A glycine sits in a loop of the target, the Xaa-Pro dipeptidyl-peptidase-like domain-containing protein from Mesangiospermae. Having no side chain, it leaves its backbone open to a binder, beside a patch of hydrophobic residues.

Target sequence: MPNCTVESCTVETSDGVKLSTRLFKPREEEDIKEGSPVVVLVHPYSVLGGCQGLLRGIAAGLADRGYKALTFDMRGVGRSTGRASLTGFAEIMDVISVCKWVCENLSADRILLVGSSAGAPIAGSAVDQIEQVVGYVSLGYPFGMLASILFGRHHKAVLESSKPKLFVMGTQDGFTSVKQLKNKLSSVAGRVETHLIEGASHFQMEGPAYDAQMVNLILEFIASL

Starting design, a helical minibinder of 63 residues: GVEEIAAKIKELIELKRKILEDNADKPDDEDIIRTRIEYKDLMYVLSRANIPLFRELAAKYQQ

Predicted structure:
């Protein structure tokens, strides 16, 4: 049984979109780590079936370990209103709105942004727009192939941010090669870490079998902040 | 749009398949390994984005 509670809430963006959001936290208030960042998780591309449900195992795993974690459906996904965009630029406002809600409603002064697949460039575009964001994690950042056409304009924001960054990638990822990742990160501002998961493909990493590993990597990164 | 993206995905799949078939004698070559990885991910994308086209290409290349 999960050792956490889940609260549903609605976050409204400045342009009137209502985002279906879930807050995961330890069952007991005293189990929440003092001074810990709230972890905001941004889901994969909705065109390929991405939704907040894909991140439930990671969010629950973080909550079991003493953290508040949020998932949400971006605009046009699941129970959220509005329309999904093809390139993810409209969704930057969704990420920003959720982060502002966290600061205002949970009294949080530190946020960790975690983006999965297409959620990674979208979250990356928001990193420097929210003062309280102290770090960024990407899970399978899609730099290449068709993803470069759809999401390539997002990359500059995260690569130029001085905030600490972690890039987790499977070595059999078809959107980003190990060589391409190293090349993209060679001139990155600030502290950057990479973690390669030998043998993992892009879409295998999105599956539940990797959730526990993702939780551990995220926690190790948080400890280093 | 969506149909133009599916057509581009189809073009990429067919190109990578031809490379794999033309180099079947070099399975451990780094470029061929990379091409196979990309091919697999493109086929997966198609299986989520355009099931009829995925089935057409899967039948064509799985014989």

The structures and binding effects below, however plausible, are computed rather than measured. Each round changes the parent sequence, meaning the best binder so far.

## Round 1

Problem: Binder L12, in helix 1, touches target L146. In helix 2, R34 hydrogen-bonds to the backbone of target D173 and G174, and E38 rests against target M145 and G174. What happens to binding with L12→P, R34→K and E38→H?

Solution: Predicted binding gets much weaker, and no reliable pose emerges. Proline may disrupt helix 1, though the changes cannot be separated.

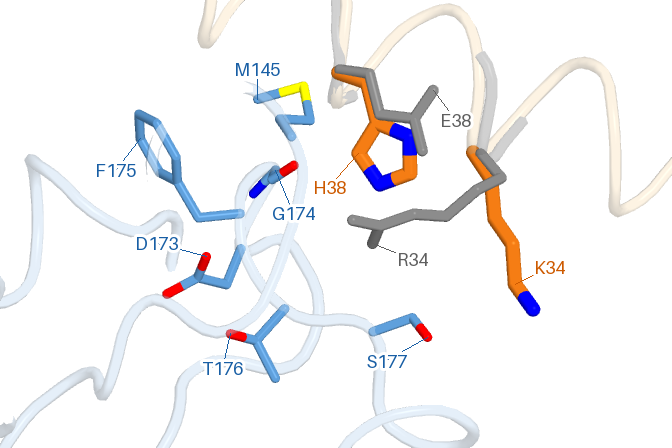
R34→K and E38→H near target M145, D173 and G174, with old side chains gray, new ones orange and target residues blue. The close-ups each come from a single predicted structure, whose polar contacts are dashed; a bond that most other predictions lack is treated as absent in the text.

## Round 2

Problem: Binder R34 and E38 meet the target's glycine loop, while F54, in helix 3, makes no lasting contact. How do R34→Q, E38→S and F54→Y affect the bound state?

Solution: The modelled complex is strongly destabilised. Its arrangement is uncertain, so contacts cannot identify the cause.

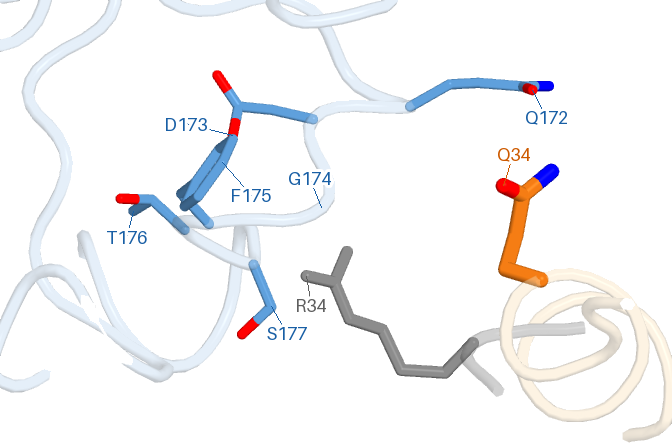
R34→Q beside target D173, G174 and S177.

## Round 3

Problem: Binder R34 bonds to the glycine loop, I37 touches target Q172, and L42 touches target M145. Do R34→D, I37→K and L42→M improve recognition?

Solution: No, predicted recognition worsens sharply, without a convincing placement. Repulsion between the new aspartate and target D173 may contribute.

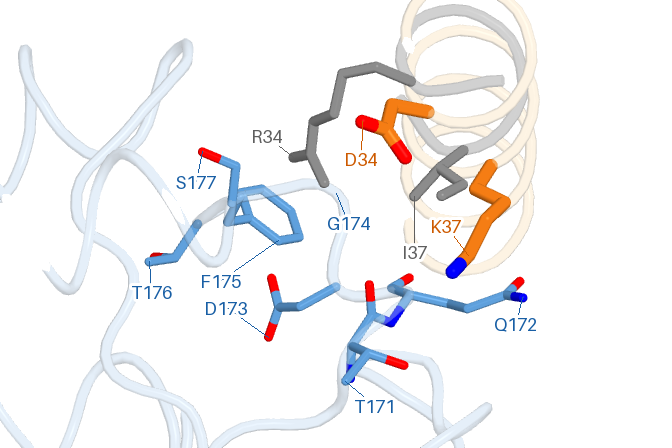
R34→D and I37→K near target Q172, D173 and S177.

## Round 4

Problem: Binder I9 lies against target L146, and R34 against target G174 and S177. What happens if we go with I9→R and R34→Y?

Solution: Binding is predicted to be far weaker, with no settled pose. Arginine could be costly because it brings charge to a hydrophobic patch.

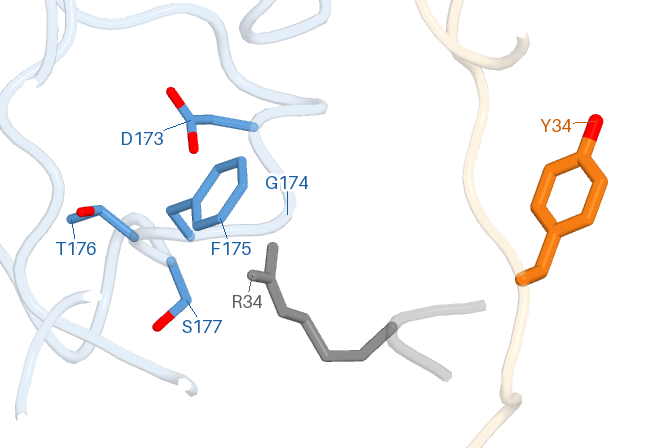
R34→Y beside target G174 and S177.

## Round 5

Problem: Binder E38 contacts target M145 and G174. How would you characterise the impact of E38→S alone?

Solution: The computed bound state is greatly destabilised and loses its defined arrangement. Serine may be too short to replace glutamate's packing, and it is less suited to a helix.

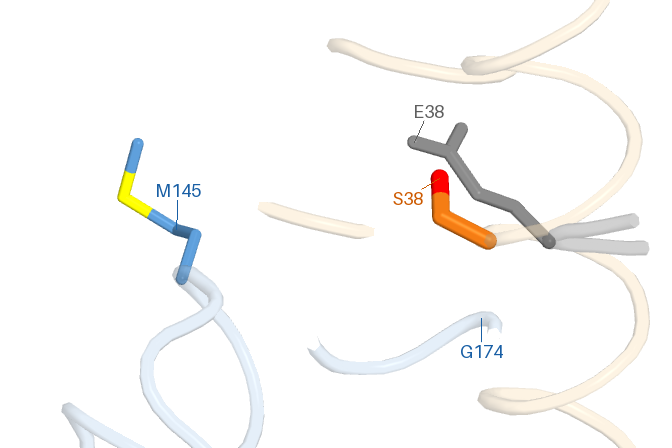
E38→S with target M145 and G174.

## Round 6

Problem: Binder I37 meets target Q172, and E38 meets target M145 and G174. Do I37→Y and E38→Y confer better recognition?

Solution: No, recognition is expected to be much worse, and no dependable pose is found. Two neighbouring rings may crowd the target loop.

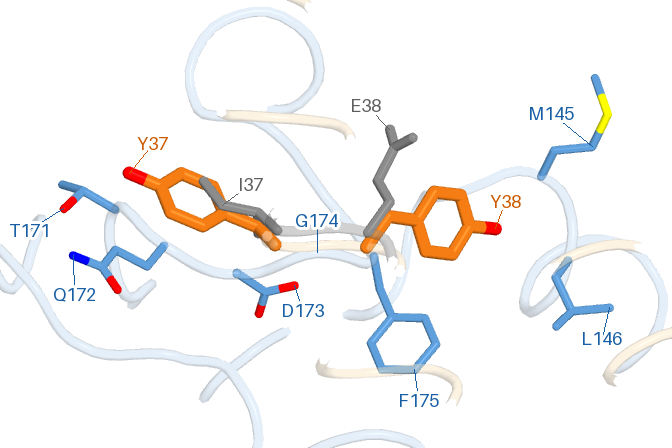
I37→Y and E38→Y near target M145, Q172 and G174.

## Round 7

Problem: Binder L12 touches target L146, and L42 touches target M145. What do L12→I and L42→A do to binding?

Solution: Predicted binding improves, and both changes enter the parent sequence. I12 contacts target M145, L146 and I149, while A42 only grazes target L146. Binder I5 gains target I149, although R34 loses target G174 and E38 loses target M145. The smaller alanine may let helix 1 settle onto the hydrophobic patch, but neither change is tested alone.

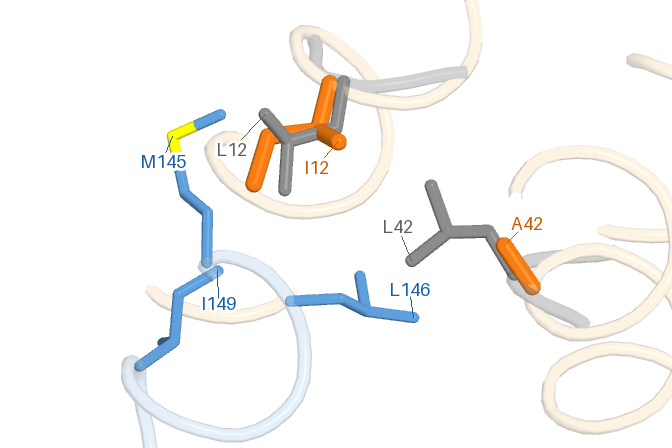
L12→I and L42→A with target M145, L146 and I149.

## Round 8

Problem: Binder R34 now bonds to the backbone of target D173 and touches target S177. How does R34→N affect the bound state?

Solution: Its predicted stability is roughly unaltered, so the parent sequence stays. N34 lacks the hydrogen bond and just brushes target S177, and binder R48 loses target L48. Arginine appears dispensable at position 34.

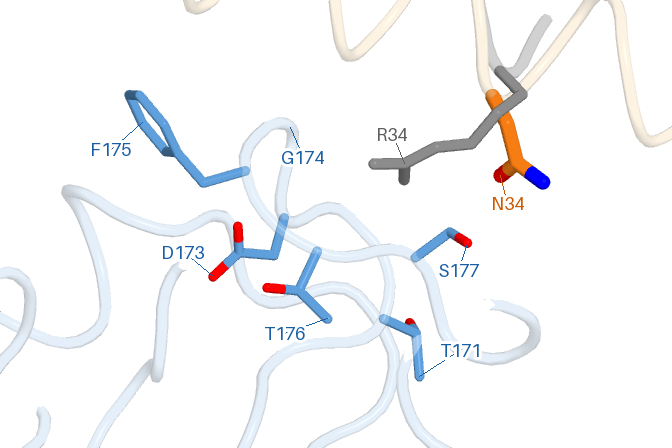
R34→N beside target D173 and S177.

## Round 9

Problem: Binder Y44, in helix 2, leans on target F203. Does Y44→I improve recognition?

Solution: No, predicted recognition is about the same, and Y44 stays. I44 still meets target F203, suggesting that a hydrophobic side chain suffices without a ring. Contacts gained by binder D41 and R48 may offset those lost by I5 and I12.

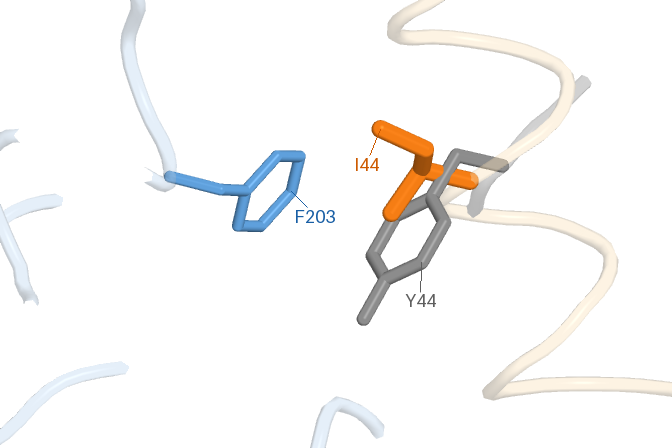
Y44→I with target F203.

## Round 10

Problem: Binder R34 still engages target D173 and S177. What happens to binding with R34→Q alone?

Solution: Computed binding improves, and Q34 joins the parent sequence. It keeps both the backbone hydrogen bond and the target S177 contact. Binder I37 gains target D173, while I12 loses target L146. Glutamine plausibly reaches a bond that asparagine misses, with less bulk and flexibility than arginine.

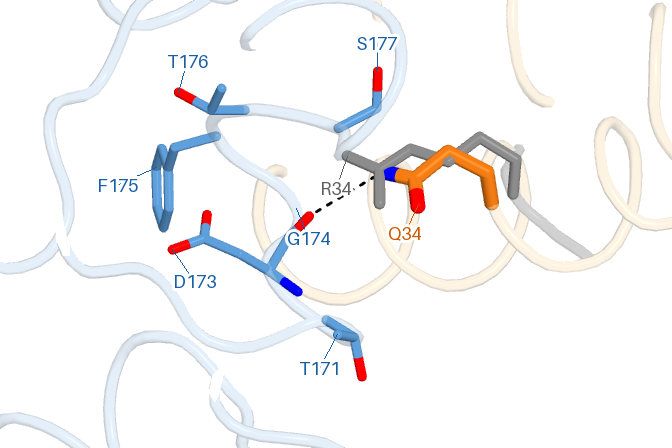
R34→Q near target D173 and S177.

## Round 11

Problem: Binder E30, in helix 2, has no steady partner on the target, while E38 touches target G174. How do E30→P and E38→S affect the bound state?

Solution: The modelled complex is destabilised, and neither change is kept. P30 makes no lasting contact, S38 still touches target G174, and binder I37 loses target D173. These small shifts do not clearly explain the decline.

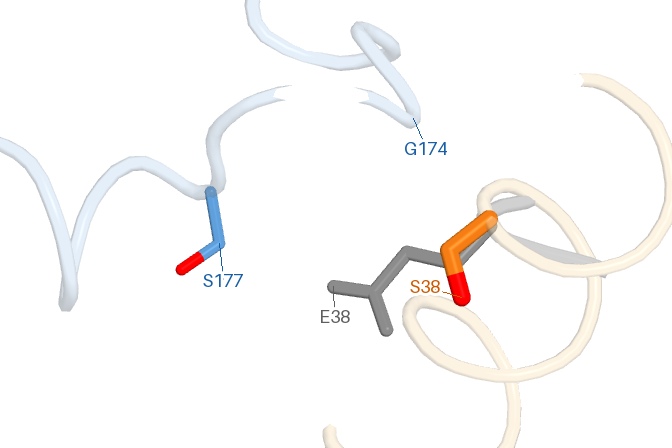
E38→S with target G174 and S177.

## Round 12

Problem: Binder Q34 bonds to target D173, A42 grazes target L146, and loop residue A49 brushes target V47. Do Q34→H, A42→I and A49→G improve recognition?

Solution: No, predicted recognition worsens greatly. H34 retains the hydrogen bond, I42 presses on target L146, and G49 skims target V47 and L48, while binder I37 and R48 lose contacts. Bulk at 42 or flexibility at 49 might be costly, but the contacts leave the cause unclear.

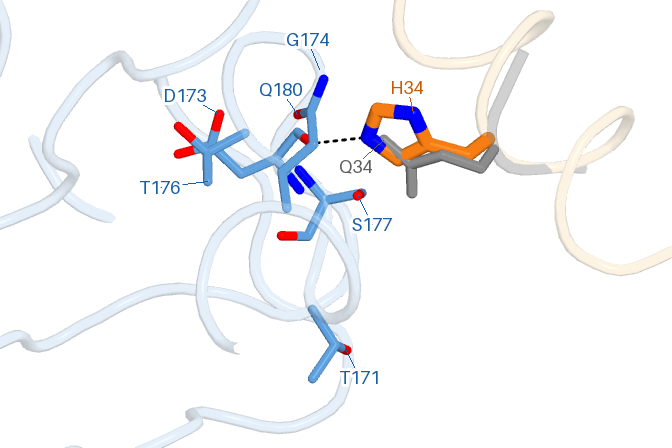
Q34→H beside target D173, G174 and S177.

## Round 13

Problem: Binder I37 rests on target Q172 and D173, and A42 lightly meets target L146. What happens with I37→K and A42→M?

Solution: Expected binding gets much weaker, with no reliable pose. Lysine may pack less well than isoleucine, or methionine may refill space better left open.

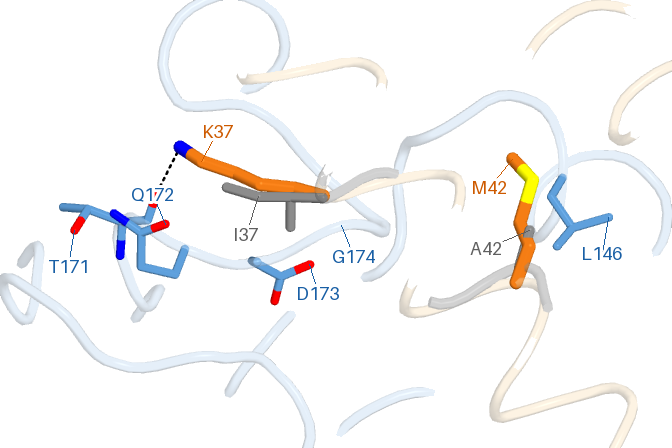
I37→K and A42→M near target L146, Q172 and D173.

## Round 14

Problem: In the current parent sequence, E38 lies against target G174. What is the impact of E38→S alone on this bound state?

Solution: It is severely destabilised in the prediction, with no trustworthy placement. As in round 5, glutamate's length or helix preference may matter, though its modest contact hardly explains so large an effect.

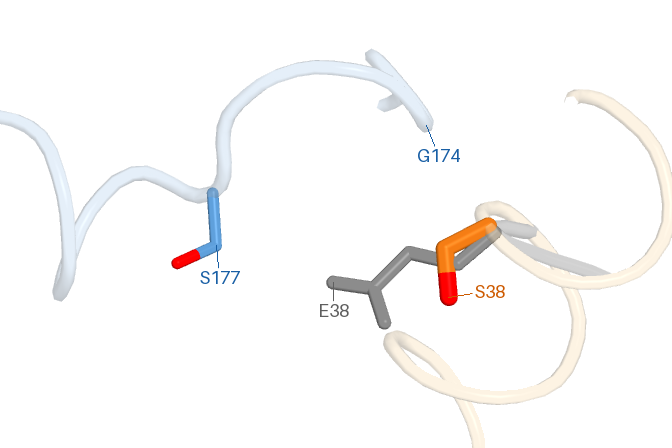
E38→S beside target G174 and S177.

## Round 15

Problem: Binder K16, in helix 1, and M43, in helix 2, lack steady target contacts, while V45 sits against target L48, L146 and F175. Do K16→Y, M43→L and V45→M improve recognition?

Solution: Yes, predicted recognition improves, and all three are kept. M45 meets the same hydrophobic partners, perhaps filling the space more fully. Y16 skims target M145 and L146, and L43 makes no lasting contact. Binder I9, I12 and L15 gain target I149, L146 and M145 respectively, while I5, I37 and R48 lose contacts. No single change can take the credit.

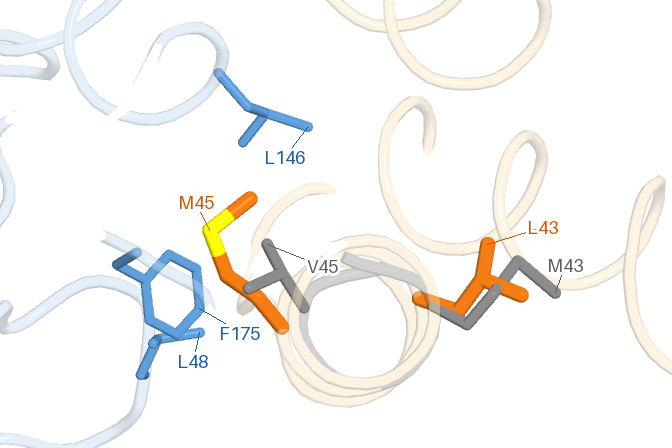
V45→M and M43→L with target L48, L146 and F175.

## What the predictions favor

The best design comes from round 15 and carries L12→I, K16→Y, R34→Q, L42→A, M43→L and V45→M. It is predicted to bind far better than the start, with a confidently modelled interface.

Final sequence: GVEEIAAKIKEIIELYRKILEDNADKPDDEDIIQTRIEYKDALYMLSRANIPLFRELAAKYQQ

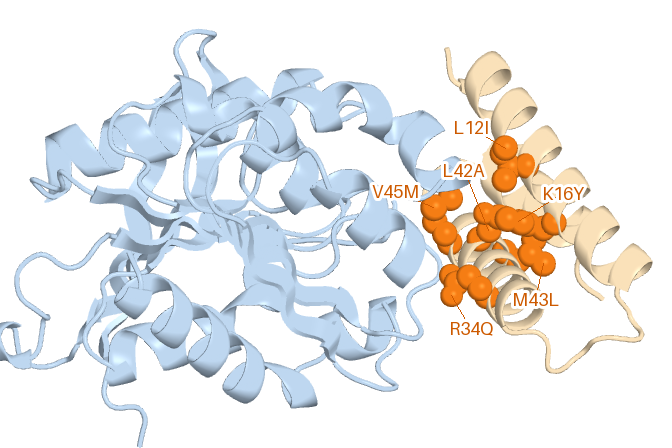
The final complex, with the target pale blue, the binder pale orange and side chains that differ from the start as orange spheres.

The predictions favor a hydrophobic face on helix 1, where binder I5, I9, I12 and L15 together cover target L86, M145, L146, I149 and L150. On helix 2, they favor M45 against target L48, L146 and F175, and a small alanine at 42, although both arrive with other changes. Either tyrosine or isoleucine at 44 suits target F203.

Along the target's glycine loop, they favor glutamine at 34, bonding to the backbone of target D173, with I37 and E38 retained. Binder D41 bonds to the backbone of target G174 despite the like charge of target D173 nearby. Binder D31 forms a salt bridge with target K179, and N50 and I51 meet target V47. These last four binder positions are never varied.

The clearest thing to avoid is serine at 38. Proline or added charge on the hydrophobic face of helix 1, lysine at 37, paired rings at 37 and 38, and larger side chains at 42 also look unfavorable, though only on the evidence of combined changes.